Side-chain edits in a minibinder against a Corynebacterium MmcQ/YjbR family protein

The starting design was a 69-residue minibinder that lay against its target, a Corynebacterium MmcQ/YjbR family DNA-binding protein, through an acidic loop and its third helix. All structures and changes in binding were computed, and none was checked by experiment.

Target sequence: MSLSPSLHSLVRDVALQQANAEEMPFAGTWEAFKVKGKWFALLGMLNGKQILNVKVDPFEGERLRETYRGITPGYHMNKRHWITITEGEDVPAELVKELVVDSYRLVSGL

Starting design: MSLRERFRRRARRVLREVFRVENVEEYLNYIMEEVDFEDIDEENVDDEEFMEFIVSSYIPEFRRKLRSR

Here is the predicted structure of the unmutated complex.
Amino acid sequence: MSLSPSLHSLVRDVALQQANAEEMPFAGTWEAFKVKGKWFALLGMLNGKQILNVKVDPFEGERLRETYRGITPGYHMNKRHWITITEGEDVPAELVKELVVDSYRLVSGL
Amino acid sequence: MSLRERFRRRARRVLREVFRVENVEEYLNYIMEEVDFEDIDEENVDDEEFMEFIVSSYIPEFRRKLRSR
């Protein structure tokens, strides 16, 4: 076992534990997870680093971006409703897991 | 041109030219119904790689829908 799982591996494990979550077929460097036909987590690469996009409440997204260097406005996504988490920064693995679950709940409960 | 119309034009081209699906307008109509345009950054509709990724994520869904109808 490596010293720690990669961001993508961690997210994939959490996302696929969610009820009715579907992993979309992989194309290029992107991978997506959906519930009820809507994205709740996207995996990609940016500047050689693994990234995660998740949906958030805009108020919470603003707070997260102000708190963590590793959290920025959603890359390729709506900047109010999505954030990007970059591997190798200041975001703890437990927070990554929480954000994936929160995104799933936001998308599935709407 | 609205984001929705720009997306439609790009997605049609990707379906026809990259994925070469047999019933482009049927796939396109499905995609246009399913996409939440609040998720999409207006500035990235011109990014071909990302558009290909978006479109590709819907193709298996529609194929499953056709088989299970």

In the loop, Asp36, Asp39 and Asp41 formed salt bridges with the target's Lys38, Lys55 and Lys79. On helix 3, Phe50, Phe53 and Ile54 rested against target His76, Trp30, Leu42 and Trp39, while Glu61 paired with target Lys34. Each candidate was made from, and compared with, the best design so far, called the parent sequence.

1. Loop asparagine 44 was changed to leucine, and phenylalanine 50 in helix 3 to tyrosine. The former had grazed target His76 and the latter had packed against it. Predicted binding was greatly improved, and this candidate became the parent sequence. Tyr50 kept the packing and added a hydrogen bond to the His76 backbone, while Leu44 remained peripheral. Binder Glu38 and Ser57 also gained contacts with target Trp82 and Trp39, respectively. The new hydroxyl plausibly helped, although neither edit was tested alone.

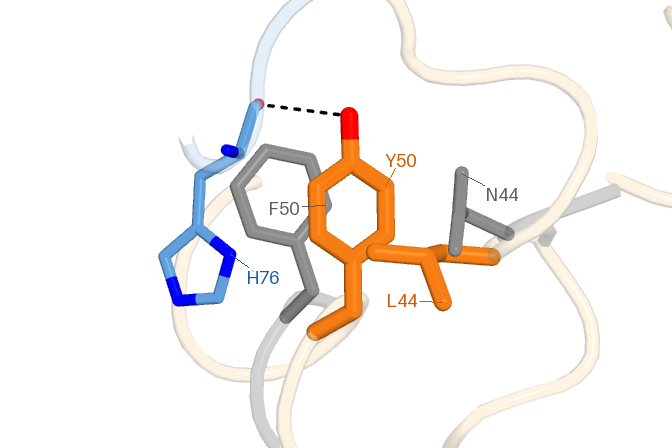
Phenylalanine 50 to tyrosine and asparagine 44 to leucine, superposed near His76, with old side chains gray, new ones orange and target residues blue. The close-ups each come from a single predicted structure, whose polar contacts are dashed; the text counts only contacts that most of the models share.

2. The edits were isoleucine 40 to histidine and phenylalanine 53 to methionine. Ile40 had made a backbone hydrogen bond to target Asn78, and Phe53 had contacted target Phe26, Trp30 and His76. Predicted binding fell sharply. His40 kept the bond and reached target Trp39, but Met53 retained only Trp30, suggesting that a flexible chain filled this aromatic pocket less well than a ring.

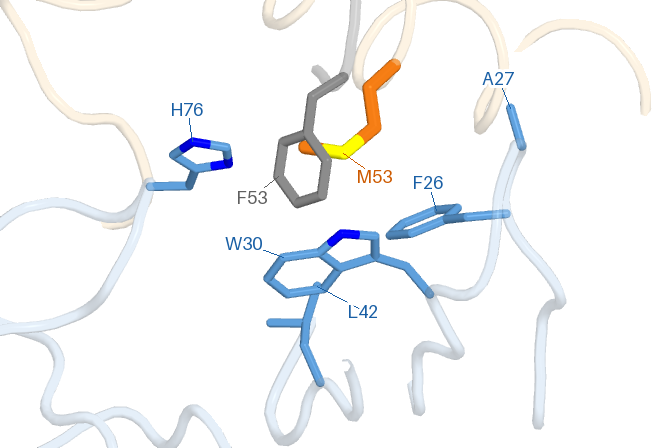
Phenylalanine 53 to methionine, with target Phe26, Trp30 and His76.

3. Glutamate 34 in helix 2, which skimmed target Gly37, was changed to arginine. Aspartate 41, which lay against target Met77 and paired with Lys79, was changed to glutamate. The result was a large reduction in predicted binding. The candidate could not be placed reliably on the target, so no contacts were available to explain it.

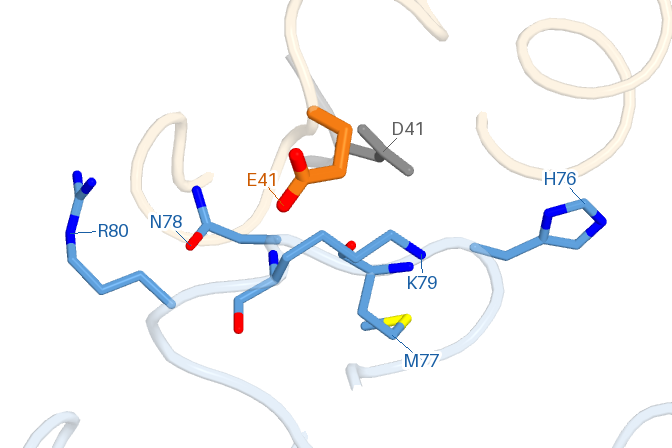
Aspartate 41 to glutamate, superposed near target Met77 and Lys79.

4. This candidate changed glutamate 34 to tyrosine and isoleucine 40 to glutamate, at the positions beside target Gly37 and Asn78. Predicted binding was much reduced. The binder shifted, Tyr34 found no lasting partner, and Glu40 lost the Asn78 bond and only brushed target His76. Binder Glu38 and Asp39 also lost contacts, so another negative charge may have unsettled the already acidic loop.

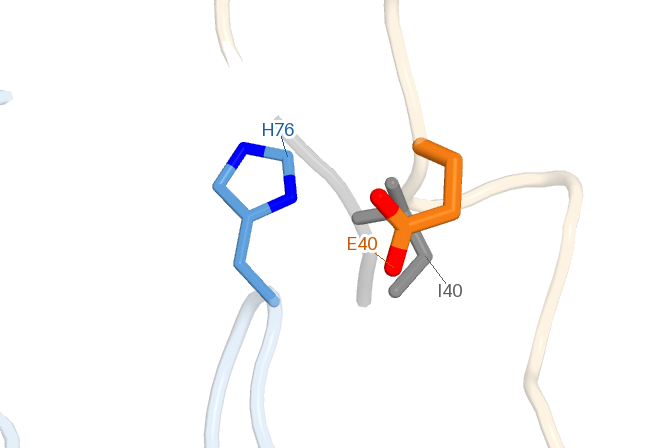
Isoleucine 40 to glutamate, superposed near target His76.

5. Glutamate 38 was changed to asparagine and proline 60 to arginine. Glu38 had formed a salt bridge with target Lys55, packed on His81 and made a backbone hydrogen bond to Trp82, while Pro60 had touched target Met24. A reduction in predicted binding followed. Asn38 kept His81 and Trp82 but lost Lys55, a loss that may have outweighed the hydrogen bond Arg60 gained to the backbone of target Pro25.

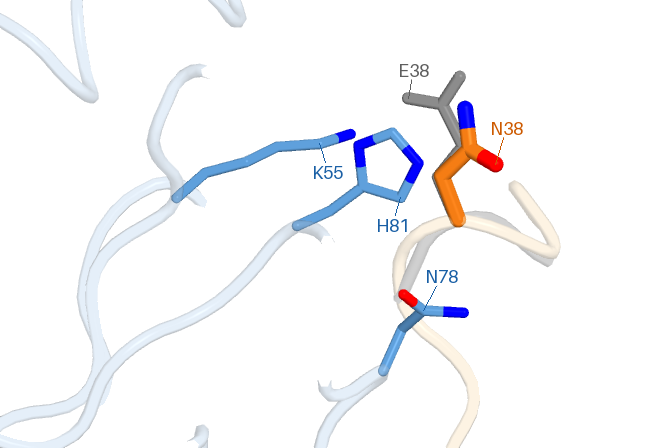
Glutamate 38 to asparagine, with target Lys55, Asn78 and His81.

6. Phenylalanine 53, in the aromatic pocket, was changed to tyrosine, and arginine 64, at the fringe of target Met24, to alanine. Predicted binding was reduced. Tyr53 lay against target Phe26 and Ala27 but left Trp30 and His76, and Ala64 made no stable contact. The pocket may have had no good place for a hydroxyl at the ring's tip.

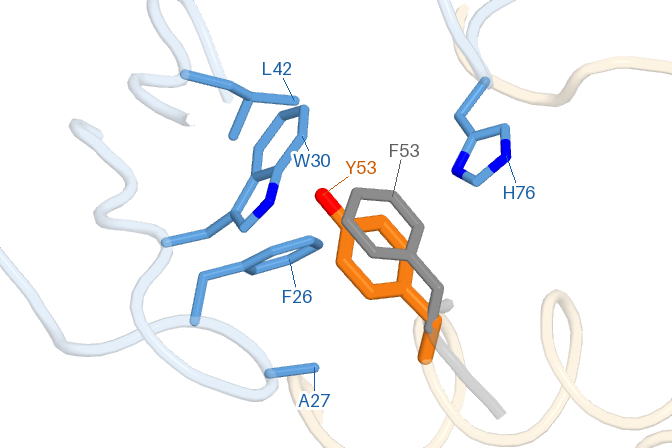
Phenylalanine 53 to tyrosine, with target Phe26, Ala27, Trp30 and His76.

7. The edits were glutamate 38 to lysine, aspartate 39 to serine and glutamate 61 to aspartate. The first two residues had paired with target Lys55 and the third with Lys34; Asp39 had also engaged target Trp39, Asn78 and Trp82. This combination reduced predicted binding. The binder settled differently, with Lys38 unengaged, Ser39 at target Tyr75 and His76, and Asp61 paired with target Arg80. Replacing two acids beside Lys55, one with a positive charge, probably undid the loop's anchorage.

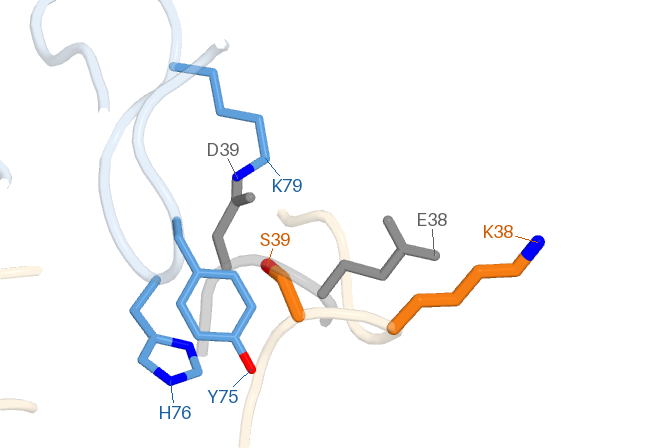
Aspartate 39 to serine and glutamate 38 to lysine, superposed near target Tyr75, His76 and Lys79.

8. Glutamate 38 was changed to aspartate, glutamate 42 to lysine and phenylalanine 53 to valine. These residues had, respectively, paired with target Lys55, grazed Asn78 and occupied the aromatic pocket. Predicted binding declined. In a different pose, neither Asp38 nor Lys42 held a contact, and Val53 met target Trp39. The shorter side chains at 38 and 53 may have fallen short of their former partners.

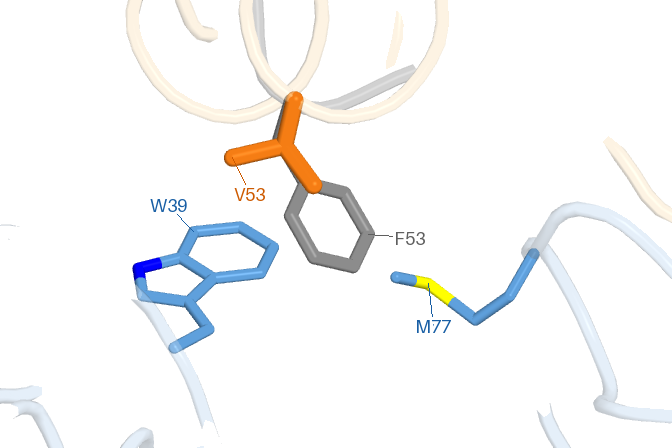
Phenylalanine 53 to valine, superposed near target Trp39 and Met77.

9. The candidate combined glutamate 38 to leucine, phenylalanine 53 to tyrosine and arginine 64 to proline, at positions facing target Lys55, Trp30 and Met24, respectively. Predicted binding was strongly reduced. The binder shifted, Leu38 could not pair with Lys55, and Tyr53 again left Trp30 and His76, lying along target Phe26 to Gly28. Pro64 made no lasting contact and may have distorted helix 3.

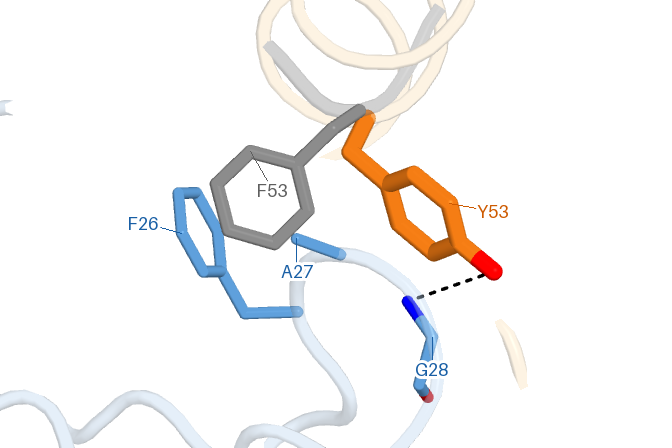
Phenylalanine 53 to tyrosine, superposed near target Phe26, Ala27 and Gly28.

10. Serine 56, against target Ala27, was changed to arginine, and glutamate 61, salt-bridged to target Lys34, to glutamine. Predicted binding was essentially unchanged, and the parent sequence was retained. Arg56 extended to target Gly28, while Gln61 hydrogen-bonded to Lys34. A neutral polar partner apparently sufficed there, unless contacts gained elsewhere masked a cost.

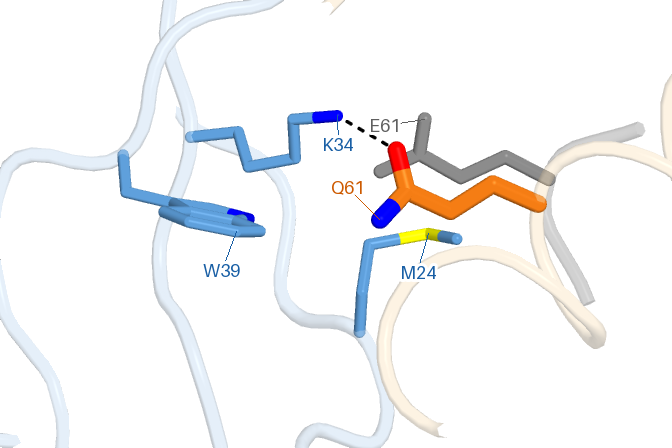
Glutamate 61 to glutamine, with target Met24, Lys34 and Trp39.

11. Valine 14 in helix 1, which had no regular target partner, was changed to alanine, and glutamate 34, near target Gly37, to lysine. Predicted binding stayed about level, and neither edit was kept. Both new residues remained off the interface, which probably explained why even a charge reversal was tolerated.

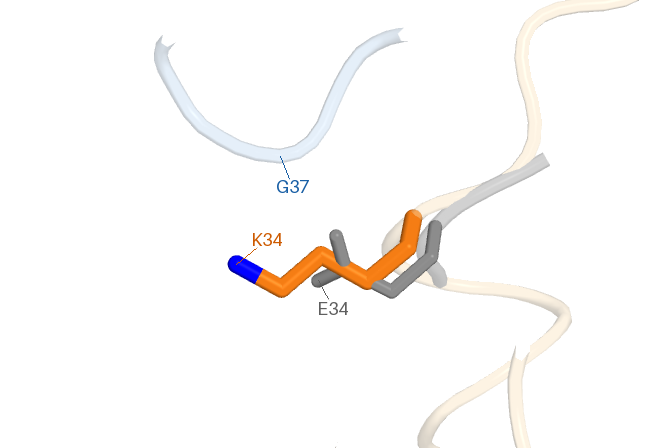
Glutamate 34 to lysine, with target Gly37.

12. Glutamate 38, a partner of target Lys55, was changed to proline, and tyrosine 50, on target His76, to glutamate. Predicted binding dropped steeply. Glu50 still packed and hydrogen-bonded with His76, but Pro38 lost Lys55 and Trp82, and binder Asp39 and Ile40 lost their bonds to target Asn78. Proline, with its restricted backbone and missing amide hydrogen, likely disrupted the loop.

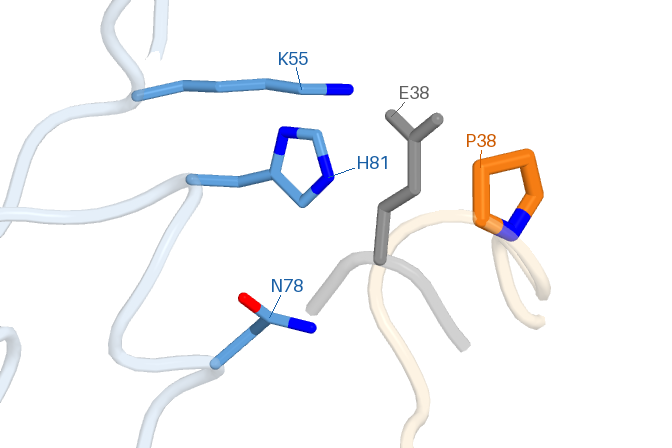
Glutamate 38 to proline, with target Lys55, Asn78 and His81.

13. Phenylalanine 53, against target Phe26, Trp30 and His76, was changed to tryptophan, and serine 56, on target Ala27, to aspartate. Predicted binding was improved, making this the new parent sequence. Trp53 kept all three partners and added target Leu42 and Met77, while Asp56 hydrogen-bonded to the Ala27 backbone. The larger ring seemed to fill the pocket more completely, although either edit could have offset the accompanying loss of binder Ile40's bond to Asn78.

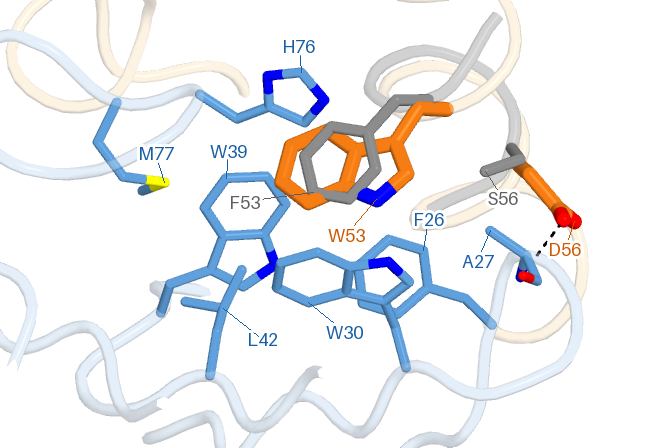
Phenylalanine 53 to tryptophan and serine 56 to aspartate, with target Phe26, Ala27, Trp30, Leu42, His76 and Met77.

14. The edits were glutamate 38 to serine and isoleucine 54 to phenylalanine. Glu38 had engaged target Lys55, His81 and Trp82, and Ile54 had rested on target Trp39. A large loss of predicted binding resulted. Ser38 held none of those contacts, and Phe54 met target Met77 instead. Both the missing acid and the bulkier ring could have contributed.

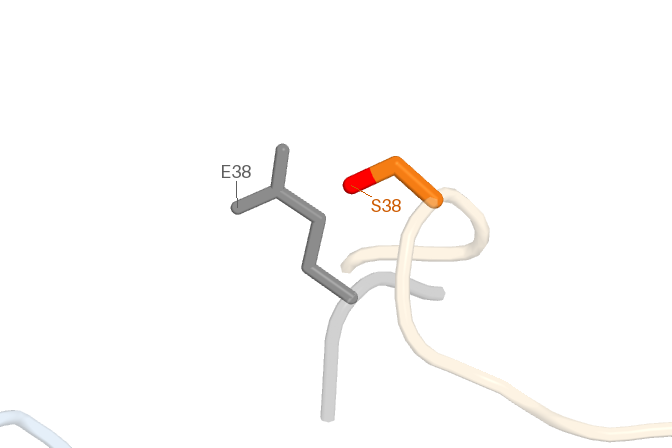
Glutamate 38 to serine, superposed, with no target residue near enough to be drawn.

15. Tryptophan 53, in the aromatic pocket, was returned to phenylalanine, and phenylalanine 62, which had no consistent target contact, was changed to glycine. Predicted binding was greatly reduced. The binder adopted another pose, with Phe53 against target Trp39, Met77 and Trp82. Because Phe53 had occupied the pocket in earlier designs, Gly62 may have contributed by weakening helix 3 or the binder's core.

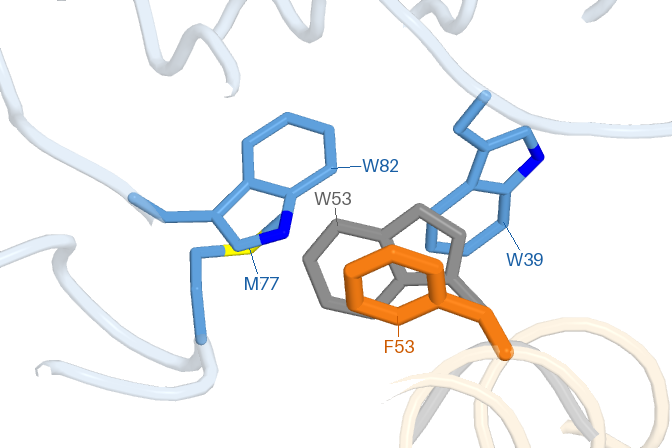
Tryptophan 53 to phenylalanine, superposed near target Trp39, Met77 and Trp82.

16. Arginine 10 in helix 1 was changed to serine, serine 57 to phenylalanine and proline 60 to arginine. Arg10 had been off the interface, Ser57 had touched target Phe26 and Trp39, and Pro60 had skimmed target Met24 and Pro25. The edits improved predicted binding and were kept. Phe57 spread across target Met24, Phe26, Ala32, Lys34 and Trp39, Arg60 packed on Phe26, and Ser10 remained uninvolved. Binder Asp39 lost its salt bridge to Lys55. Broader coverage of the target's strands was the likeliest benefit, though removing a proline may also have steadied the helix.

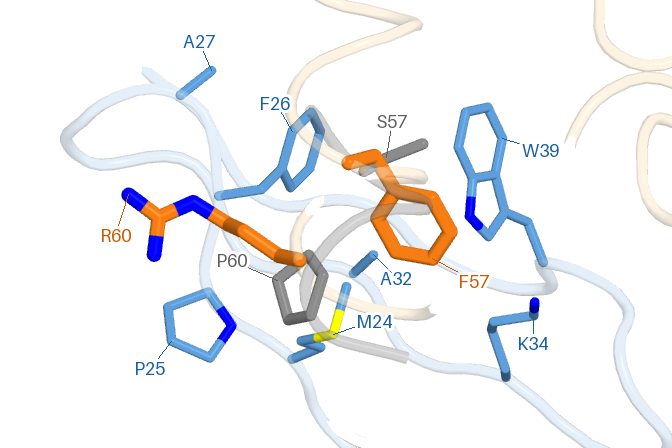
Serine 57 to phenylalanine and proline 60 to arginine, with target Met24, Phe26, Ala32, Lys34 and Trp39.

Candidate 16 was the best overall, with a confidently modelled interface and predicted binding far above that of the starting design. It carried Ser10, Leu44, Tyr50, Trp53, Asp56, Phe57 and Arg60.

Final design: MSLRERFRRSARRVLREVFRVENVEEYLNYIMEEVDFEDIDEELVDDEEYMEWIVDFYIREFRRKLRSR

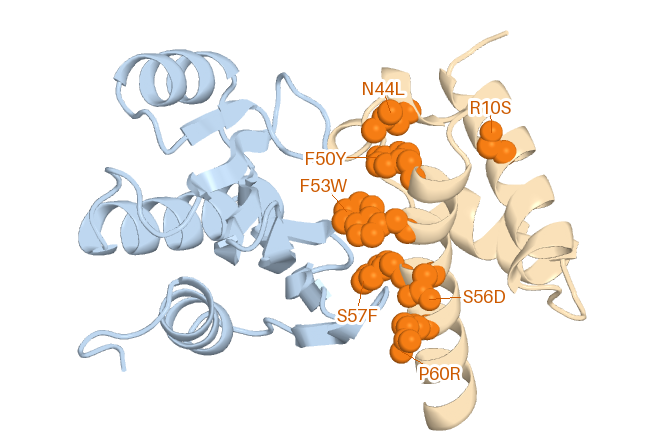
The final complex, with the target pale blue, the binder pale orange and side chains that differ from the start as orange spheres.

The predictions favored large aromatic side chains on helix 3: tryptophan at 53 in the target pocket around Phe26, Trp30 and Leu42, and phenylalanine at 57 across the strands bearing Met24 and Trp39. Beside them, Tyr50 and Asp56 bonded to the target backbone at His76 and Ala27, Ile54 covered Trp39, and either glutamate or glutamine at 61 suited target Lys34. The favored loop stayed acidic, with Asp36, Glu38 and Asp41 meeting target lysines and Asp39 bonding to target Asn78 and Trp82. Every candidate that replaced Glu38 had reduced predicted binding, as did those with methionine, valine or tyrosine at 53, or with glycine or proline introduced into helix 3. Those edits always came with others, so the patterns were firmer guides to what to avoid than any single result.